User: The target is a polymerase beta nucleotidyltransferase domain-containing protein from Burkholderiales.

Target sequence: MRKTSGVADVLTTALTPLEKQIAVAFIFGSVAQGRESATSDIDVMLIGSLGFDDAVRHLWPLQPSLSREINPQVFSCEQFAARVDEPFFRDVLGKPKLFLIGGNDELAELVGGEP

Starting antibody Fv, with its heavy (H:) and light (L:) chains each numbered sequentially: VH: EVQLVQSGAEVKKPGESLKISCKGSGYSLTSSLVGWVRQMPGKGLEWMGYILLDDSLTRYSEKFKVQVTISADKSISTAYLQWSSLKASDTAMYYCARPDDETKYTPAYAVWGQGTLVTVSS VL: DIVMTQTPLSLSVTPGQPASISCRSSQSLKSSSGLSRLHWYLQKPGQSPQLLIYEVSYRYSGVPDRFSGSGSGTDFTLKISRVEAEDVGVYYCMQYLHIPYTFGQGTKVEIK

This is the structural model for those sequences.
């Protein structure tokens, strides 16, 4: 088991109160790729109906115990789907992800979904 | 329509206390974040901090942390900015601001109060 | 604190001509994910600030399409393709990567 799975479990638990507002959530970036350093931030994608303040309310209290910054990236399903051709989103979609809520099937539905 | 209505202008003397308010109305918003921004006469904008109305979680600019208290009463959708002992250097316009449904994800301050002018003079 | 530096500090523009405002940060505004965290606000004379551009390049609803934003990392630009009389005011960039969030010192735009 990779060391990053413990972080994923902590974050998943913290997000439980928001699960009805989250369609898909995952860790990405260096932590998801297994190339983190001791100073690496934890990048978290949150896609759904939640706002940024919901994310920070539940995730930022974990920062002291994890000794790491947590950087949420929050999008509505519509915003995410509209931006998938932008370089950042294509890069995220093409690289490893540690899913917290939902999985590849749910993410694929967002990318290919329509109104 | 989302609106933020701030309490009226204040004229105070140094050493007096003050609590100004920012009340939200017309809500379809899911965000509870309210920020405070100072503008000294003839100067630019300075971010002071924010509060989440739902649980009163606050974040301050360190510059302002000992000078003011940010608080809220979520039952009336109101944020407050409070001084225990005003100084002449507190003379400024104070704005509250918050995201709307479009900008709650970023976030960005899409909705601004009209401002509260605080004048502190002996 | 991240220092935001705007240039020019004052700009006088003939109506119908383009305008460009630069915003430079003392350190990169890219989060570890690579997205830059910067907004643009306008304060018209006697008014509260209003949001123009969020997250570098996205126009807030109701903002005319003559306004555009671009940039990444430490260098950002707000452009007005054709300045109108109603565009008079002070333009501020704002970083929201690290607390304290900070504004640039402002760029006053006037009609010549």
């Amino acid at each position: 088991m990779r060391k990053t799975s413990g972080v994923a479990d902590v974050l998943t638990t913290a997000l439980t109160p928001l699960e009805k507002q989250i369609a898909v959530a995952f860790i990405f970036g260096s932590v998801a790729q297994g190339r983190e350093s001791a100073t690496s931030d934890i990048d978290v994608m949150l896609i759904g109906s939640l706002g940024f303040d919901d994310a920070v309310r539940h995730l930022w209290p974990l920062q002291p115990s994890l000794s790491r910054e947590i950087n949420p990236q929050v999008f509505s399903c519509e915003q995410f789907a509209a931006r998938v051709d932008e370089p950042f989103f294509r890069d995220v979609l093409g690289k490893p992800k540690l899913f917290l809520i939902g999985g590849n099937d749910e993410l694929a539905e967002l990318v290919g979904g329509e109104p | 329509e989302v609106q933020l209505v701030q309490s009226g202008a204040e004229v105070k003397k140094p050493g007096e206390s003050l609590k100004i308010s920012c009340k939200g109305s017309g809500y379809s918003l899911t965000s509870s974040l309210v920020g405070w921004v100072r503008q000294m006469p003839g100067k630019g904008l300075e971010w002071m901090g924010y509060i989440l109305l739902d649980d009163s979680l606050t974040r301050y600019s360190e510059k302002f942390k000992v000078q003011v208290t940010i608080s809220a009463d979520k039952s009336i959708s109101t944020a407050y900015l409070q001084w225990s002992s005003l100084k002449a250097s507190d003379t400024a316009m104070y704005y509250c601001a918050r995201p709307d449904d479009e900008t709650k994800y970023t976030p960005a301050y899409a909705v601004w109060g009209q401002g509260t002018l605080v004048t502190v003079s002996s | 604190d991240i220092v935001m530096t705007q240039t020019p500090l004052s700009l006088s523009v003939t109506p119908g001509q383009p305008a460009s405002i630069s915003c430079r940060s003392s350190q990169s505004l890219k989060s570890s994910s690579g997205l830059s965290r910067l907004h643009w606000y306008l304060q018209k004379p006697g008014q509260s600030p209003q949001l123009l551009i969020y997250e570098v390049s996205y126009r807030y609803s109701g903002v005319p399409d003559r306004f555009s934003g671009s940039g990444s990392g430490t260098d950002f630009t707000l452009k007005i393709s054709r300045v109108e009389a109603e565009d008079v005011g002070v333009y501020y960039c704002m970083q929201y990567l690290h607390i304290p969030y900070t504004f640039g010192q402002g760029t006053k735009v006037e009609i010549k």

Expert: All structures and effects on binding described here are computed predictions, not laboratory measurements.

User: What happens with H:V34M, H:Y105K and L:S33N together?

Expert: The result is a predicted loss, so the starting Fv remains the working design. Originally, H:Tyr105 in CDR-H3 lies against target Leu50, Val74, Phe75, Ser76 and Gln79, while L:Ser33 in CDR-L1 hydrogen-bonds to target Gln73. H:Val34 in CDR-H1 makes no lasting contact. The candidate cannot be placed reliably on the target, and no single swap can be blamed.

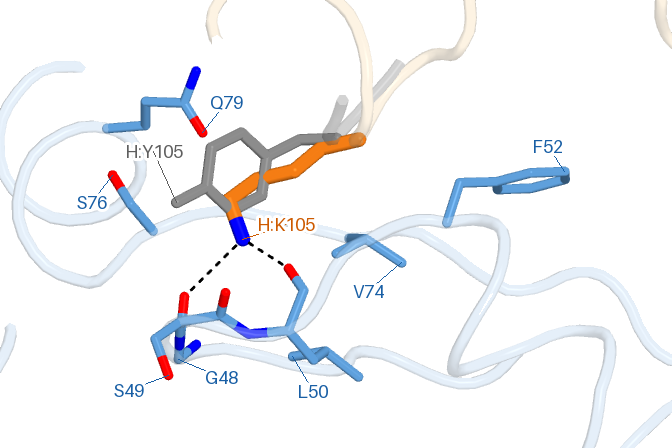
H:Y105K is shown with the old side chain gray, the new one orange, and target residues including Leu50, Val74 and Gln79 blue. Only one of the repeated predictions is pictured each time, with dashes for its possible hydrogen bonds; the text follows the consensus of the predictions, so the two can differ.

User: What about H:T106S in CDR-H3?

Expert: The modelled interface improves, and this becomes the working design. Serine keeps threonine's hydroxyl without its methyl group, and either residue only grazes target Phe52. Elsewhere, the H:Glu102 backbone gains a hydrogen bond to target Gln79, while H:Leu33 leaves target Asp53 and L:Tyr58 loses its hydrogen bond to target Arg83. These contacts do not clearly explain the gain.

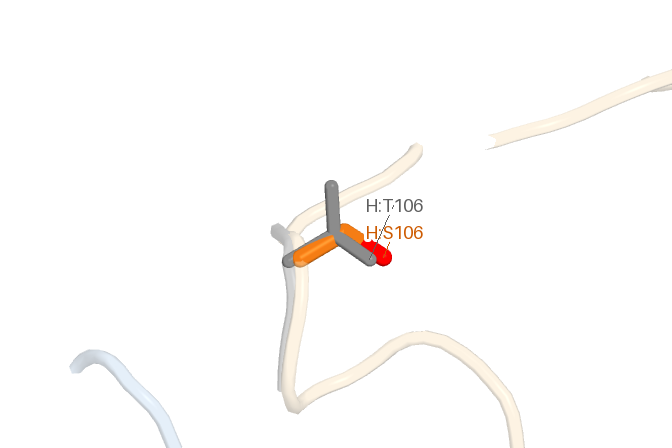
H:T106S is shown with no target residue near enough to draw.

User: And L:S33N by itself?

Expert: It is expected to reduce affinity sharply and is not kept. L:Ser33 fits against target Phe28 and Phe88 while hydrogen-bonding to Gln73. Asparagine's larger amide may not fit this arrangement, though the candidate has no dependable pose to confirm that.

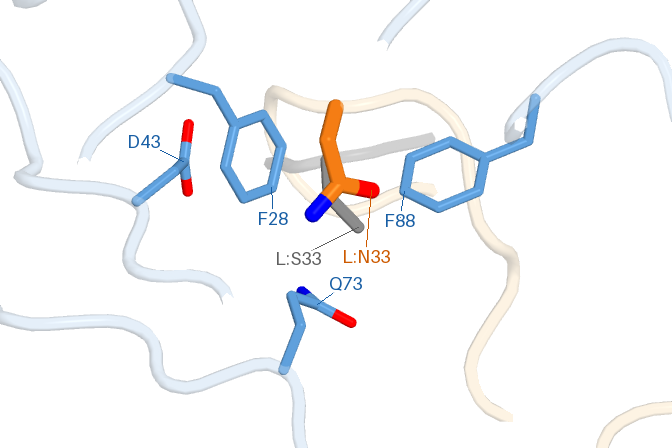
L:S33N appears with target Phe28, Asp43, Gln73 and Phe88.

User: How does a candidate with H:L52F, H:Y105Q, H:S106F and L:E55F fare?

Expert: It brings a large predicted loss and is dropped. H:Gln105 retains only target Val74 from tyrosine's broad footprint. In CDR-L2, L:Phe55 trades a salt bridge with target Arg83 for contact with Phe75. H:Phe106 reaches target Phe75 and Gln79, and H:Phe52 in CDR-H2 meets target Asp53 as leucine did. The added aromatic contacts apparently cannot replace what is lost.

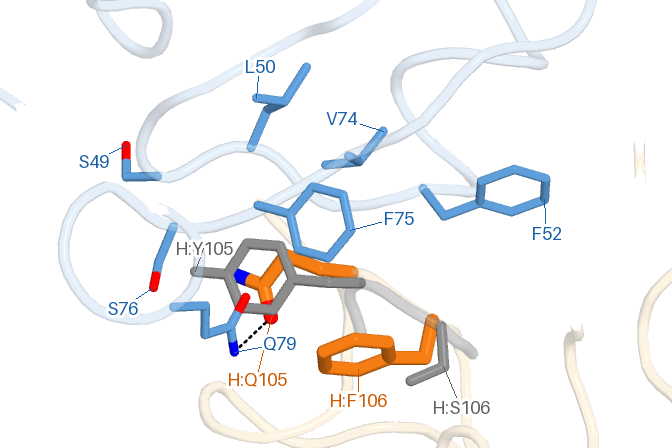
H:Y105Q and H:S106F are drawn with target residues including Val74, Phe75 and Gln79.

User: What do H:S32N, H:Y105K, L:G34S and L:I99S do?

Expert: They give a predicted gain, and all enter the working design. H:Lys105 still lies along target Val74, Phe75 and Ser76, and now hydrogen-bonds to the backbone of target Gly48, Ser49 and Leu50. Lysine plausibly suits this spot because its hydrocarbon stem can pack while its amine reaches backbone carbonyls.

H:Asn32 in CDR-H1 keeps only its backbone hydrogen bond to target Asp53, and neither light-chain site makes a lasting contact. The pose shifts, bringing H:Leu33 onto target Phe52 and H:Leu57 onto target Trp60, while some hydrogen bonds disappear, including that from L:Ser32 to target Asp43. Credit belongs to the combination, especially as H:Y105K also appears in an earlier losing candidate.

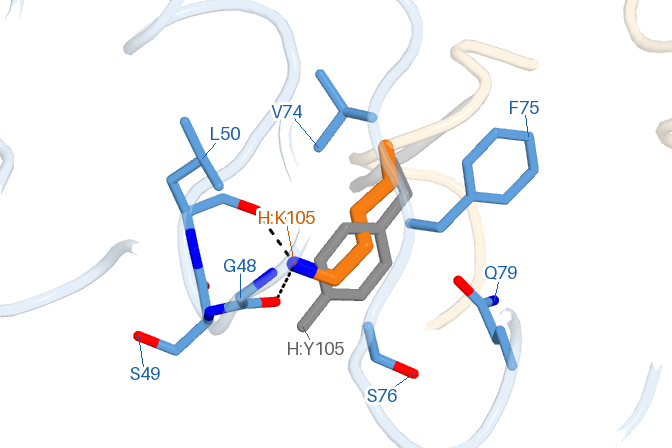
H:Y105K is shown with target residues including Gly48, Ser49, Leu50 and Phe75.

User: What follows from H:D54Y, H:R59T, H:P107S and L:Y58W?

Expert: The modelled interface deteriorates greatly, so the working design stands. The swaps remove the charges behind the CDR-H2 salt bridges, H:Asp54 to target Arg57 and H:Arg59 to target Glu69. They also replace H:Pro107, which rests on target Phe52, and L:Tyr58, which hydrogen-bonds to target Arg83. No trustworthy pose emerges, and the individual effects cannot be separated.

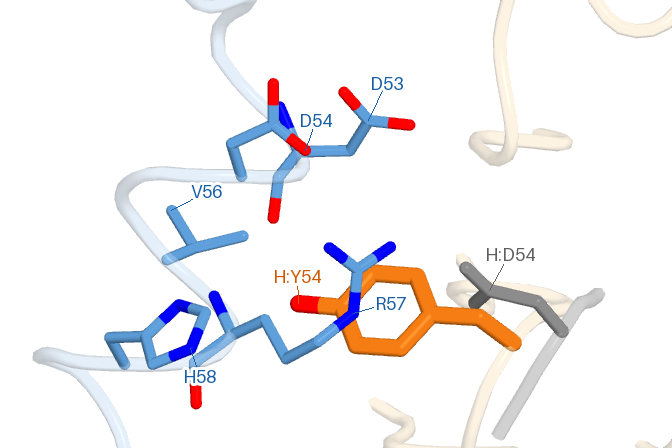
H:D54Y is overlaid on the earlier design's pose, with target residues including Asp53, Val56 and Arg57.

User: How about H:D55V, L:S33N and L:P100Q?

Expert: This set is expected to enhance affinity and is carried forward. In CDR-H2, H:Val55 replaces a salt bridge to target Arg57 with nonpolar contact, while H:Asp54 still pairs with that charge. L:Asn33 only skims target Phe28 and its surroundings, where serine sat more closely, and L:Gln100 in CDR-L3 makes no lasting contact, like the proline before it. Elsewhere, H:Tyr50 gains contact with target Trp60 and H:Leu52 with target Val56, though H:Lys105 loses its bond to target Gly48. L:S33N, damaging alone earlier, may be tolerated through the shifted pose or its companion swaps.

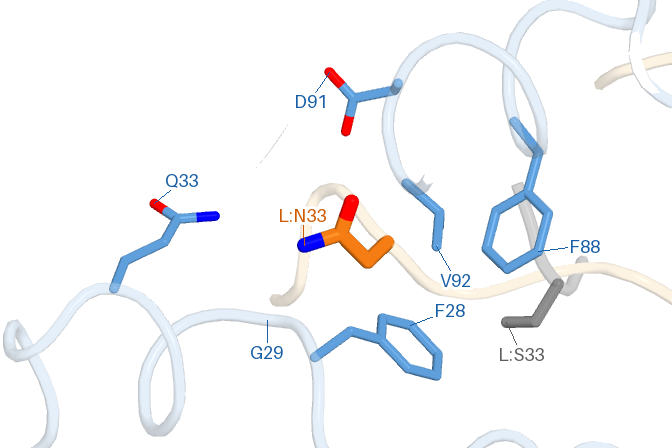
L:S33N is shown with the old binder overlaid on the new pose, near target residues including Phe28, Phe88 and Asp91.

User: What does H:D54Y do alone?

Expert: It causes a large predicted loss and is discarded. H:Asp54 both touches target Arg57 and pairs with its positive charge, whereas the bulky, neutral tyrosine leaves the complex without a reliable arrangement. This suggests that the small acidic side chain is an anchor.

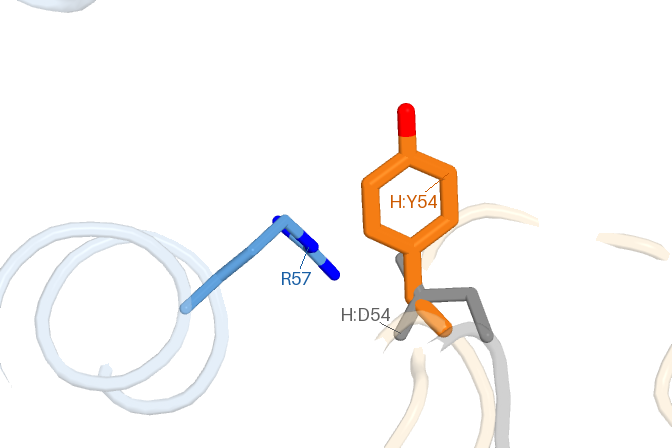
H:D54Y is superimposed on the earlier design's pose beside target Arg57.

User: And H:D54W with L:N33M and L:E55Y?

Expert: Predicted affinity falls steeply, and none is kept. Aromatic rings replace the acids that pair with target Arg57 and Arg83, while methionine replaces the lightly engaged L:Asn33. Lost charge pairing is a likely cause, but the new placement is too uncertain to read.

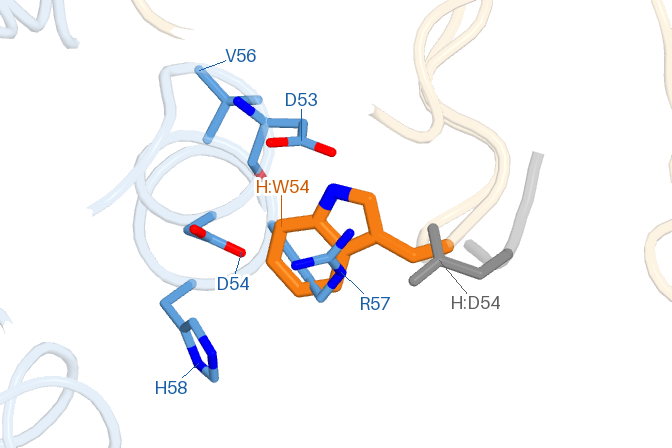
H:D54W is laid onto the earlier design's pose, with target residues including Asp53, Arg57 and His58.

User: What comes of H:K105Y, L:N33W, L:L35T and L:Y96V?

Expert: The modelled interface deteriorates markedly, leaving the working design unchanged. H:Tyr105 packs broadly but lacks lysine's hydrogen bonds to the target backbone. In CDR-L1, L:Leu35 nestles against target Phe75, Phe88 and Phe89, whereas threonine scarcely reaches Phe88. In CDR-L3, L:Val96 loses tyrosine's contact with target Phe52. L:Trp33 does meet target Phe28, and new hydrogen bonds form elsewhere, apparently without compensating.

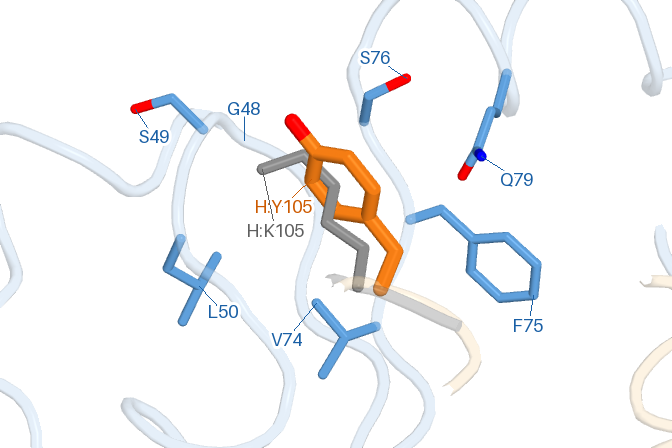
H:K105Y appears with target residues including Ser49, Leu50, Phe75 and Gln79.

User: Suppose the swaps are H:D54Q, H:K105S and L:E55Q?

Expert: They are expected to reduce affinity greatly and are set aside. Glutamine is polar but cannot form the salt bridges to target Arg57 and Arg83, and serine lacks lysine's reach toward target Ser49 and Leu50. Polarity alone seems insufficient, although there is no credible pose to inspect.

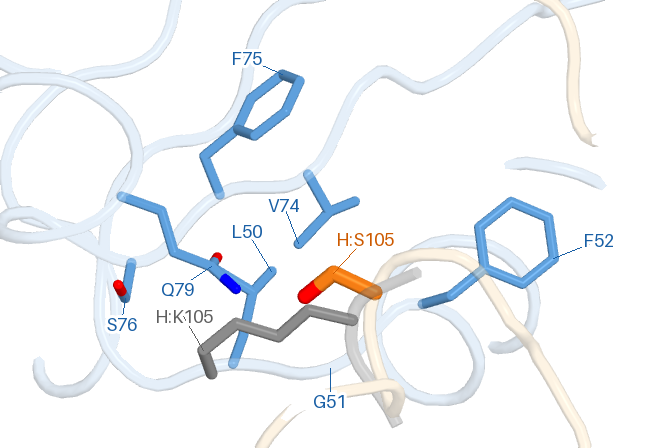
H:K105S is drawn with target residues including Leu50, Val74 and Ser76.

User: What about H:K105I on its own?

Expert: The predicted loss is large, so lysine stays. Isoleucine preserves contact with target Val74, Phe75 and Ser76, but its side chain cannot hydrogen-bond to the backbone of Ser49 and Leu50, and it no longer lies against them. H:Arg59 also loses its bond to target Gln63. Lysine's length and amine thus appear to matter beyond simple hydrophobic contact.

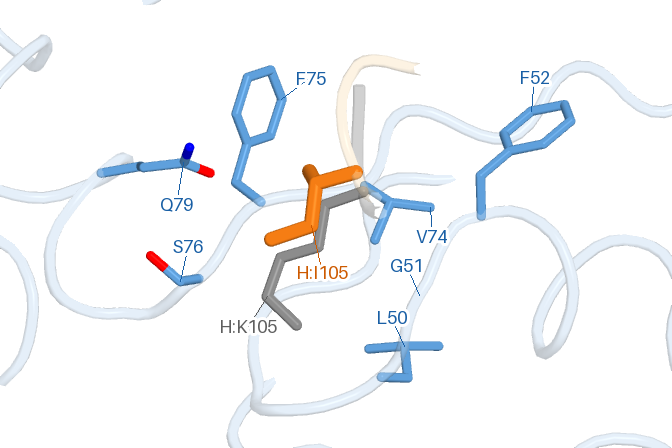
H:K105I is shown with target residues including Val74, Phe75 and Ser76.

User: How do H:R59T, L:L35S, L:R37L and L:S99V compare?

Expert: The modelled interface is far poorer, and the candidate is dropped. H:Thr59 still touches target Trp60 but gives up arginine's links to Gln63 and Glu69. L:Ser35 largely withdraws from the target's phenylalanine cluster, and nearby L:Leu37 loses arginine's hydrogen bonds to target Gln73 and the Val74 backbone. L:Val99 adds contact with target Glu69 and a backbone hydrogen bond to Asn71, seemingly too little in exchange.

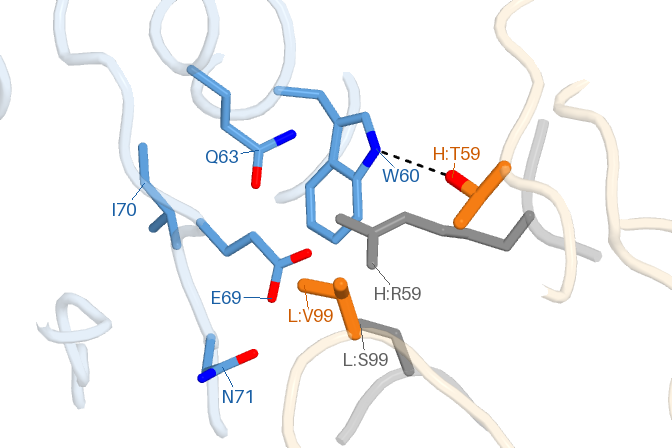
L:S99V and H:R59T appear with target residues including Trp60, Gln63, Glu69 and Asn71.

User: What is the effect of H:S31R, L:N33P and L:Y58H?

Expert: A large predicted loss rules them out. The original residues only brush the target, H:Ser31 at Asp53, L:Asn33 around Phe28 and L:Tyr58 around Arg83, so their contacts do not explain why no convincing pose remains. Proline might distort CDR-L1, or arginine might be repelled by target Arg57, but both are conjecture.

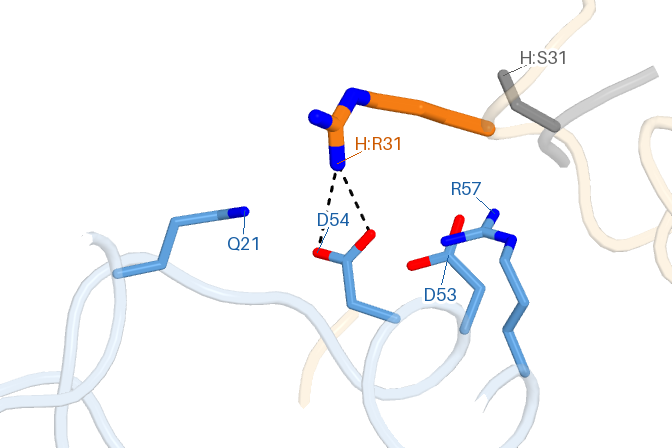
H:S31R is drawn with the target's Gln21, Asp53, Asp54 and Arg57.

User: And H:L52Y, H:K105E and L:S34V?

Expert: These are expected to reduce affinity substantially and are not adopted. H:Glu105 abandons lysine's contacts for target Gly51 and the Phe52 backbone, where H:Lys104 loses its own hold. A carboxylate cannot donate hydrogen bonds to carbonyls, which may explain the move. H:Tyr52 also lacks leucine's contact with target Arg57, while L:Val34, like serine, only grazes target Phe88.

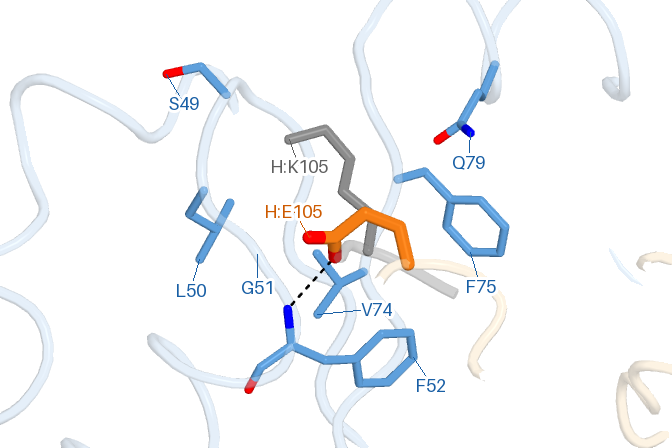
H:K105E is shown with target residues including Leu50, Gly51 and Phe52.

User: What does L:S31Y in CDR-L1 do?

Expert: Predicted affinity is essentially unchanged, and the working design keeps serine. Neither side chain engages the target consistently. Elsewhere, L:His98 gains a hydrogen bond to target Asn71, while H:Arg59 loses its bond to target Gln63.

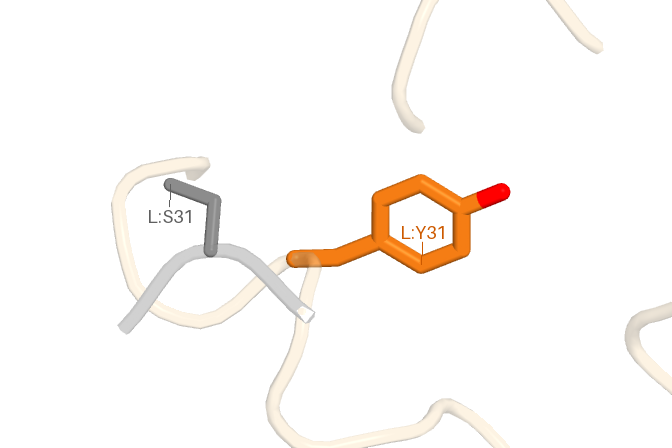
L:S31Y is shown with the old binder overlaid on the new pose and no target residue near enough to draw.

User: Which design is best overall?

Expert: It carries H:S32N, H:D55V, H:Y105K, H:T106S, L:S33N, L:G34S, L:I99S and L:P100Q, with a confidently modelled interface and a large predicted gain over the start.

Its sequence is: VH: EVQLVQSGAEVKKPGESLKISCKGSGYSLTSNLVGWVRQMPGKGLEWMGYILLDVSLTRYSEKFKVQVTISADKSISTAYLQWSSLKASDTAMYYCARPDDETKKSPAYAVWGQGTLVTVSS VL: DIVMTQTPLSLSVTPGQPASISCRSSQSLKSSNSLSRLHWYLQKPGQSPQLLIYEVSYRYSGVPDRFSGSGSGTDFTLKISRVEAEDVGVYYCMQYLHSQYTFGQGTKVEIK

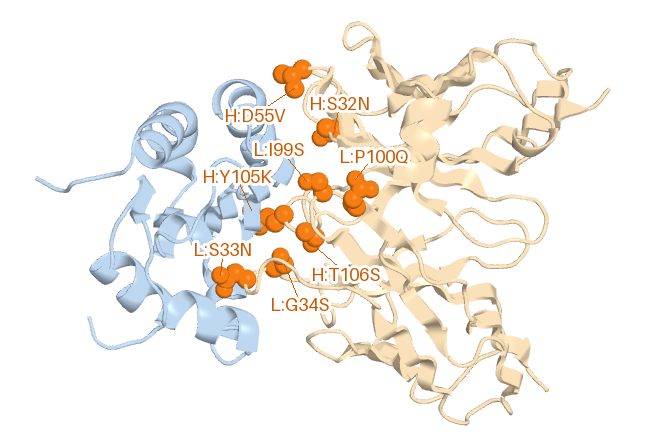
The whole final complex shows the target in pale blue, the binder in pale orange, and side chains that differ from the start as orange spheres.

User: What does this target want from a binder?

Expert: The predictions favor aspartate at H:54 to pair with target Arg57, and lysine at H:105 to lie along target Val74 to Ser76 while bonding to the Ser49 and Leu50 backbone. Single swaps support both choices.

Combined swaps suggest, less directly, keeping H:Arg59 opposite target Glu69, L:Glu55 opposite target Arg83, and L:Arg37 as a hydrogen-bond donor to target Gln73 and Val74. The target's aromatic patches take hydrophobic partners in the model: L:Leu35 for Phe75, Phe88 and Phe89; H:Leu33, H:Pro107 and L:Tyr96 for Phe52; and H:Tyr50 for Trp60.

The predictions favor serine over threonine at H:106, and disfavor aromatic replacements for H:Asp54 or L:Glu55 and short, purely hydrophobic or acidic replacements for H:Lys105. Position L:33 calls for caution, since asparagine brings a large predicted loss in one setting yet belongs to the best design in another.